Refining a minibinder against a bacterial DUF4327 protein

The target is a bacterial DUF4327 domain-containing protein: MNQQVIHPLARLQRQVRSLVERKLLKPSDSIWKIALLYGDDWAFLKQELLDYEFTMQDPVSELLLVERWDDEE

The starting minibinder is: SAREARRAKLREDISVVMEHIARLRAASKSPAVRELISRRLRELQEAKEHSDDLEAVLWRALDVFSEAVSLVRAEQ

Predicted starting complex, target first:
């Protein structure tokens, strides 16, 4: 099995990167636009963003640039 | 000033979210759902105009958007 523990932010980042690659979201868009794509799943998304101290106005590119080491060893 | 520019951007973003909420209201066939969403929009408008903490208002607007999505989907 993987030697890595997948951080919740890493999973979200992967999903968002896919949206950007599919042209459903721009890297320059503000993070709050992710909520518009997730709809009624927002409560989960909101909690992950709050845990990592993102603001709703941070650009998506800031989320994509995060290199997360594993805090959960 | 930078503070004024940030608040203006936040108000703009809140307004965009409110537009999406209004489109969901227009799609609802339930008078009760439409009334609830209208009340939420009035509350958001008041907060957008008067709150010292527009970041919190944006978070609230996104919560309202999620609630509205759930309500409209339940009609289908």
């Amino acid at each position: 099995m993987n030697q890595q523990v997948i951080h919740p932010l890493a999973r979200l980042q992967r999903q968002v990167r896919s949206l950007v690659e599919r042209k459903l979201l721009k890297p320059s868009d503000s993070i709050w636009k992710i909520a518009l794509l997730y709809g009624d799943d927002w409560a989960f998304l909101k909690q992950e963003l709050l845990d990592y101290e993102f603001t709703m106005q941070d650009p998506v590119s800031e989320l994509l640039l995060v290199e997360r080491w594993d805090d959960e060893e | 000033s930078a503070r004024e520019a940030r608040r203006a951007k936040l108000r703009e973003d809140i307004s965009v979210v409110m537009e999406h909420i209004a489109r969901l209201r227009a799609a609802s066939k339930s008078p009760a759902v439409r009334e609830l969403i209208s009340r939420r929009l009035r509350e958001l408008q008041e907060a957008k105009e008067h709150s010292d903490d527009l970041e919190a208002v944006l978070w609230r607007a996104l919560d309202v958007f999620s609630e509205a999505v759930s309500l409209v989907r339940a009609e289908q």

All structures here are computed, and every outcome comes from assessing the predicted interface rather than from measurement.

Problem: The starting design is the first reference. Binder D13 hydrogen-bonds to target W32 and Q57, and binder F65 rests on target L36. What does D13T+F65W do?

Solution: The mutant is expected to be a weaker binder. It has no reliable predicted position on the target, so the cause is unclear.

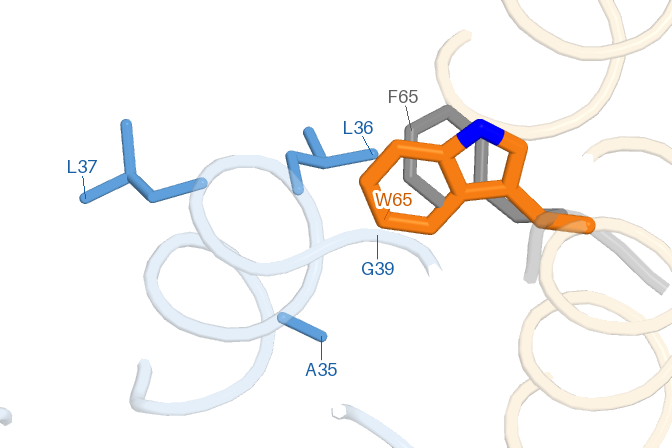
F65W is shown with the old side chain gray, the new one orange, and target A35, L36, L37 and G39 blue. The close-ups each come from a single predicted structure, whose polar contacts are dashed; only those that persist from model to model count as bonds in the text.

Problem: Binder W59 lies against target W42, K46, L50 and M56, and binder L62 against target W32, A35, W42 and M56. How does W59D+L62I+F65Y fare?

Solution: The calculation disfavors it and finds no convincing placement. A small, charged aspartate probably cannot cover the largely hydrophobic patch that tryptophan occupies.

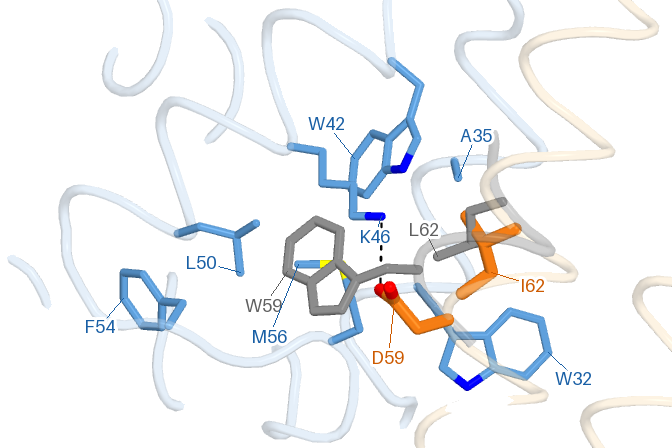
L62I and W59D appear with target W32, W42, K46 and M56.

Problem: Binder F65 touches target L36, and one helical turn along, V69 touches target G39. What about F65H+V69F?

Solution: This mutant is favored by the calculation and becomes the reference. H65 keeps the contact with target L36, while F69 reaches target D40 as well as G39. Glycine leaves the backbone exposed, which may suit a flat ring, though either replacement could be responsible.

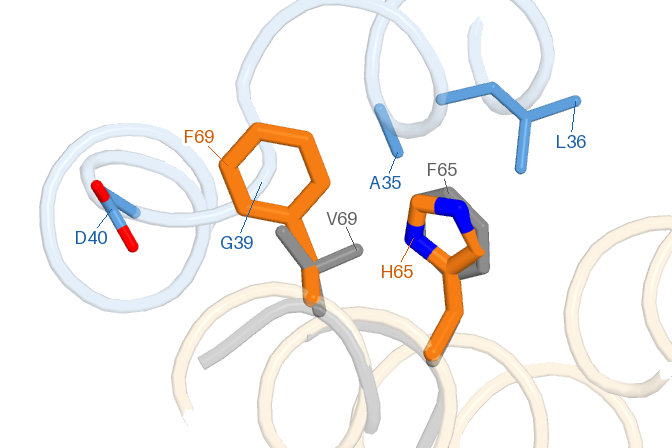
F65H and V69F appear beside target L36, G39 and D40.

Problem: Binder D13, L58 and L62 all meet target W32, and both leucines also meet target M56. What follows from D13E+L58F+L62A?

Solution: Much weaker binding is predicted, with no dependable arrangement of the complex. Resizing several side chains around the same tryptophan may spoil the fit.

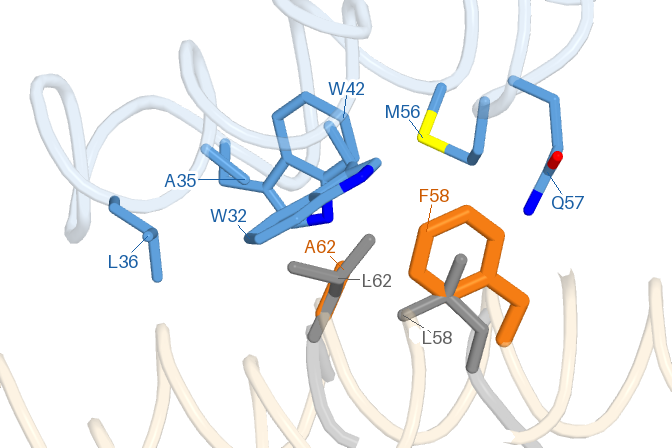
L62A and L58F are drawn with target W32, W42 and M56.

Problem: Binder K9 grazes target Q57, V17 contacts target W32, and L58 contacts target W32 and M56. How does K9S+V17I+L58I compare?

Solution: It is expected to be a stronger binder and is the new reference. S9 hydrogen-bonds to target Q57, both isoleucines preserve the earlier packing, and binder D63 gains a hydrogen bond to target W42. The added polar contacts plausibly help, but no single replacement can take the credit.

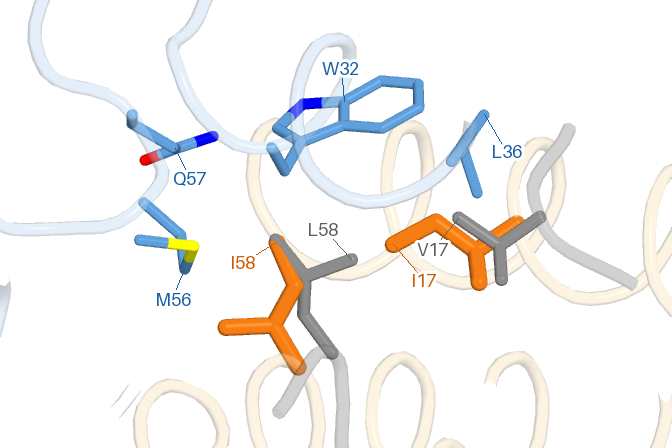
L58I and V17I appear with target W32 and M56.

Problem: Binder D13 links target W32 and Q57, while binder D63 hydrogen-bonds to target W42 and forms a salt bridge with target K46. What does D13E+D63A do?

Solution: The calculation strongly disfavors this mutant and cannot place it reliably. Alanine can form neither bond, and glutamate's extra length may misalign its carboxylate.

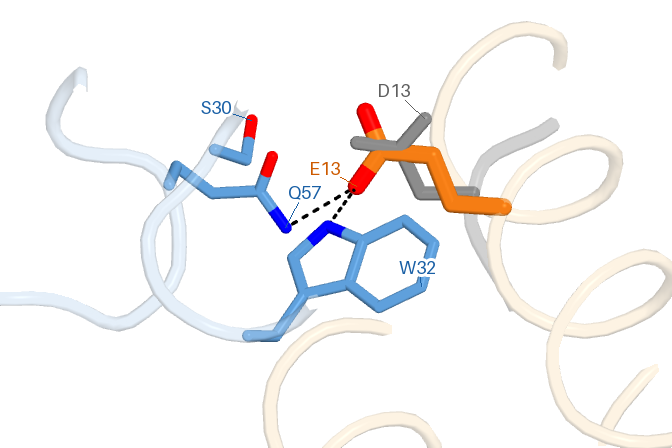
D13E is shown near target S30, W32 and Q57.

Problem: Binder L62 sits among target W32, A35, W42 and M56, H65 on target L36, and F69 over target G39 and D40. What comes of L62V+H65Y+F69L?

Solution: Predicted binding is about unchanged, and the reference stays. V62 retains only target W42, Y65 still meets target L36, and L69 just brushes target G39. Binder S9 adds a backbone hydrogen bond with target Q57, perhaps offsetting the lost packing.

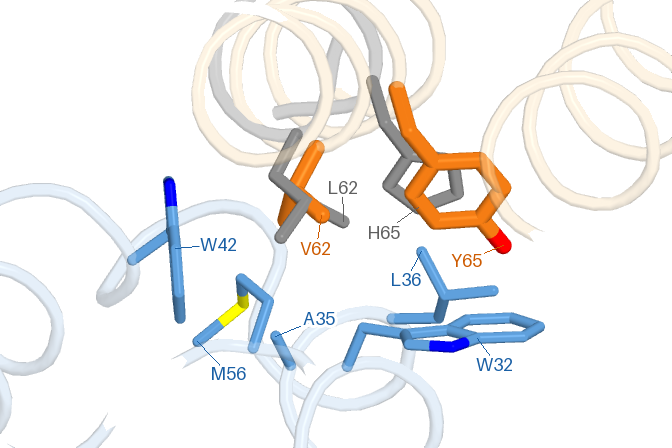
L62V and H65Y appear with target W32, L36 and W42.

Problem: Binder H20 leans on target L36, and F69 covers target G39 and D40. How does H20L+F69E fare?

Solution: A much weaker binder is expected, and its placement is uncertain. Glutamate would bring a negative charge close to target D40, so repulsion is a likely contributor.

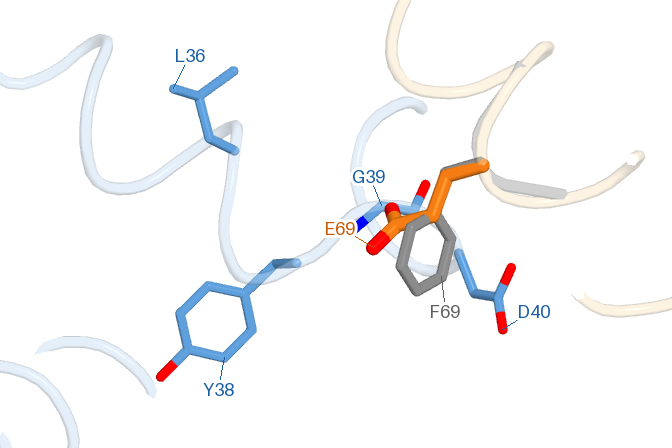
F69E, overlaid on the reference pose, appears beside target G39 and D40.

Problem: Binder S9 bonds to target Q57, D63 to target W42 and K46, and F69 lies over target G39 and D40. What about S9F+D63K+F69L?

Solution: It is heavily disfavored by the calculation, with no trustworthy complex. Phenylalanine lacks serine's hydroxyl, and lysine would face the like charge of target K46; both could hurt.

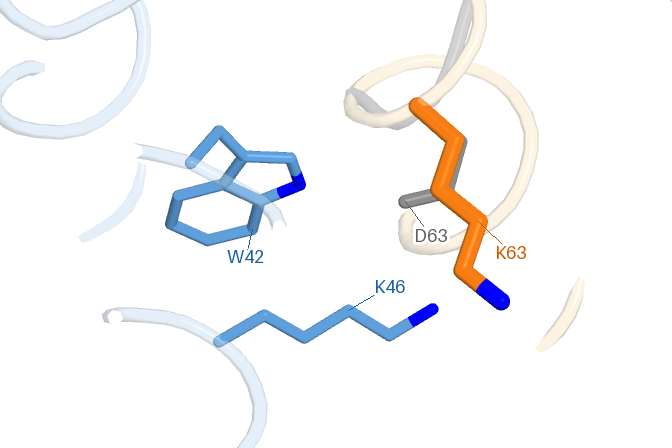
D63K, overlaid on the reference pose, appears with target W42 and K46.

Problem: Binder L10 rests against target Q57, which also hydrogen-bonds to binder D13. What is the effect of L10F+D13N?

Solution: Predicted binding drops sharply, and no clear binding mode emerges. Asparagine keeps aspartate's size without its charge, so charge may matter here, although the bulkier F10 could also crowd the site.

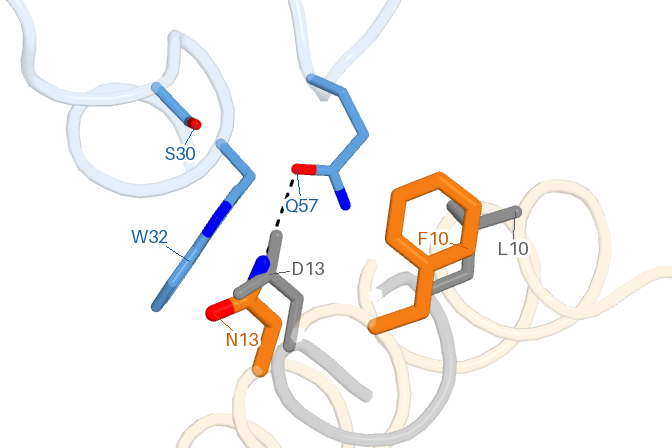
D13N and L10F are drawn near target W32 and Q57.

Problem: Binder D13 bonds to target W32 and Q57, and R73 forms a salt bridge with target D40. How does D13T+R73V compare?

Solution: This mutant is expected to be a far weaker binder. T13 still bonds to target Q57 and touches target W32, but that tryptophan loses its hydrogen bond and its packing with binder I58. V73 makes no lasting contact. Losses at both sites probably contribute.

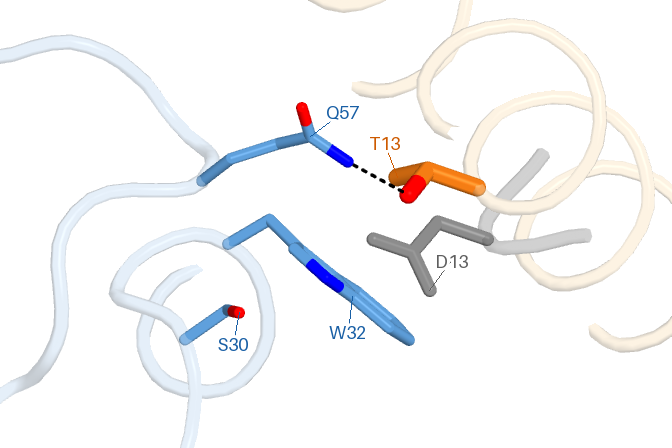
D13T is shown with target S30, W32 and Q57.

Problem: Binder D13 and I17 both press against target W32. What happens with D13W+I17Y?

Solution: The calculation disfavors it by a wide margin and leaves its position unresolved. Two large rings may overfill the space, and the hydrogen-bonding carboxylate is gone.

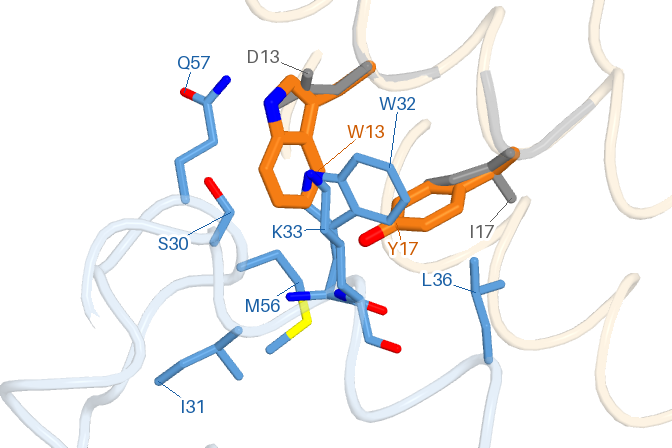
D13W and I17Y, overlaid on the reference pose, appear with target W32, L36 and Q57.

Problem: Binder R6 has no stable partner on the target, while H20 contacts target L36. What does R6K+H20V do?

Solution: Stronger binding is expected, and the mutant takes over as the reference. K6 hydrogen-bonds to target Q57, while V20 hardly reaches target L36. The new bond may outweigh the reduced packing, though neither replacement is tested alone.

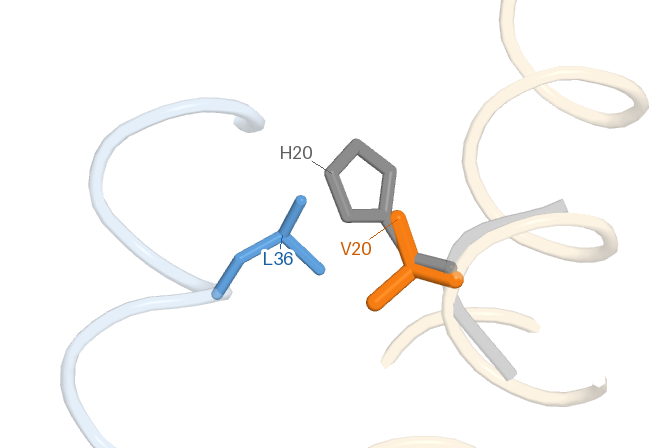
H20V is drawn beside target L36.

Problem: Binder W59 spans target W42, K46, L50 and M56, and H65 meets target L36. How does W59D+H65Y fare?

Solution: It is strongly disfavored by the calculation and has no convincing placement. Since Y65 appears in the earlier neutral mutant, losing the tryptophan is the likelier cause.

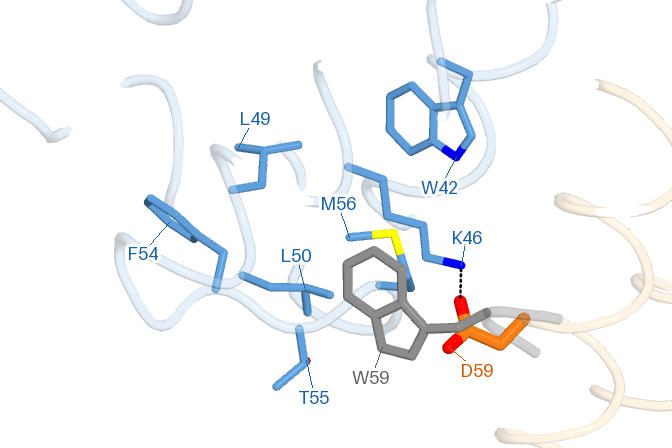
W59D appears among target W42, K46, L50 and M56.

Problem: Binder W59 covers that same patch, and F69 covers target G39 and D40. What about W59D+F69V?

Solution: Again a much weaker binder is expected, without a reliable complex. The starting design forms an interface with V69, so suspicion falls mainly on W59D.

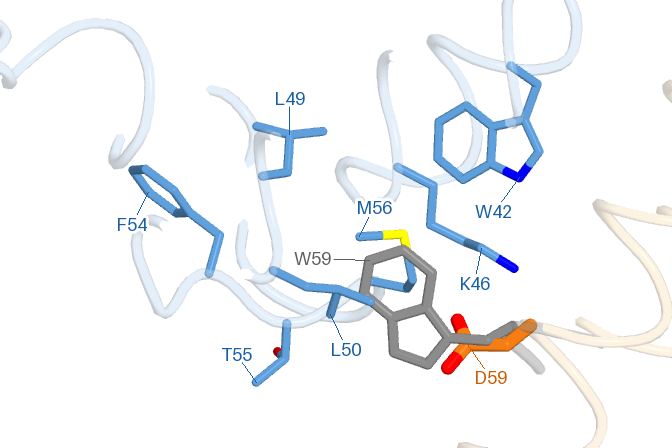
W59D is shown with target W42, K46, L50 and M56.

Problem: Binder L10 touches target Q57, and D63 bonds to target W42 and K46. What follows from L10Q+D63I?

Solution: The calculation disfavors it. Q10 only skims target Q57, and I63 only skims target A43. Binder K6 loses its bond to target Q57, S66 its packing on target W42, and F69 its contact with target D40. Binder E55 gains contacts with target T55 and M56, apparently too little to compensate.

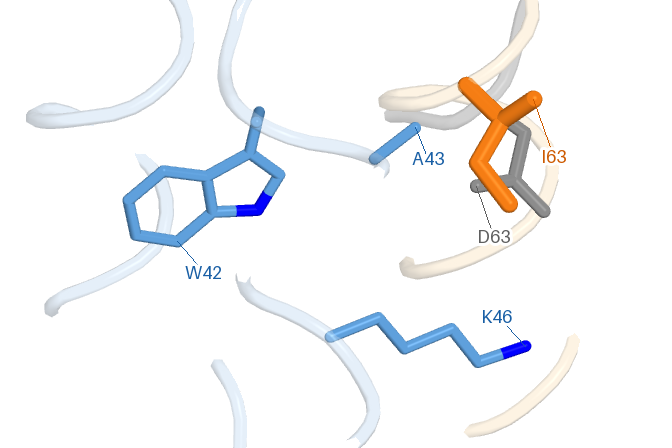
D63I appears near target W42, A43 and K46.

Problem: Binder S9 hydrogen-bonds to target Q57, E55 lightly touches target T55, and S70 hydrogen-bonds to target D40. How does S9R+E55R+S70D compare?

Solution: Far weaker binding is predicted, with no settled placement. D70 may repel target D40, and arginine may be too long to reproduce serine's bond.

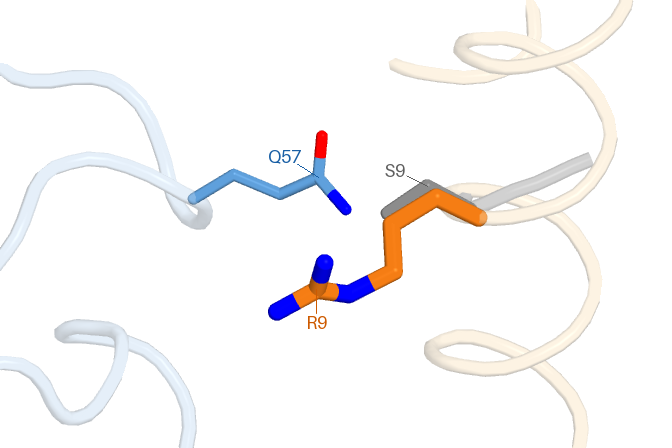
S9R, overlaid on the reference pose, appears beside target Q57.

The best design carries R6K+K9S+V17I+H20V+L58I+F65H+V69F. Its interface is confidently predicted, and it is expected to be a much stronger binder than the start.

Its sequence is: SAREAKRASLREDISVIMEVIARLRAASKSPAVRELISRRLRELQEAKEHSDDLEAVIWRALDVHSEAFSLVRAEQ

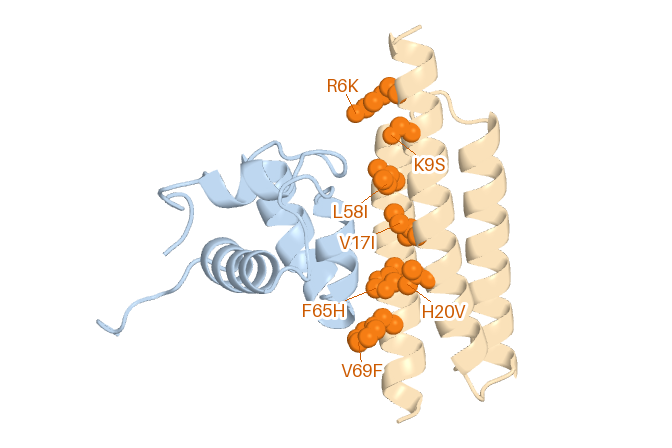
The final complex shows the target in pale blue and the binder in pale orange, with side chains that differ from the start as orange spheres.

On the binder's first helix, the predictions favor aspartate at 13, bonding to target W32 and Q57. Binder K6 and S9 add hydrogen bonds to that glutamine, and L10 packs against it. Aliphatic side chains at binder positions 16 and 17, joined by 58 and 62 from the third helix, surround target W32.

Along the third helix, they favor tryptophan at 59 over target W42, K46, L50 and M56, and aspartate at 63 to engage target W42 and K46. Rings at binder 65 and 69 cover target L36 and G39, S66 bonds to the backbone of target G39, and S70 and R73 partner target D40.

The predictions argue against replacing binder D13 or D63, putting aspartate at 59, or placing acidic side chains at 69 or 70 beside target D40. Because every mutant combines replacements, these preferences are inferred from patterns across mutants.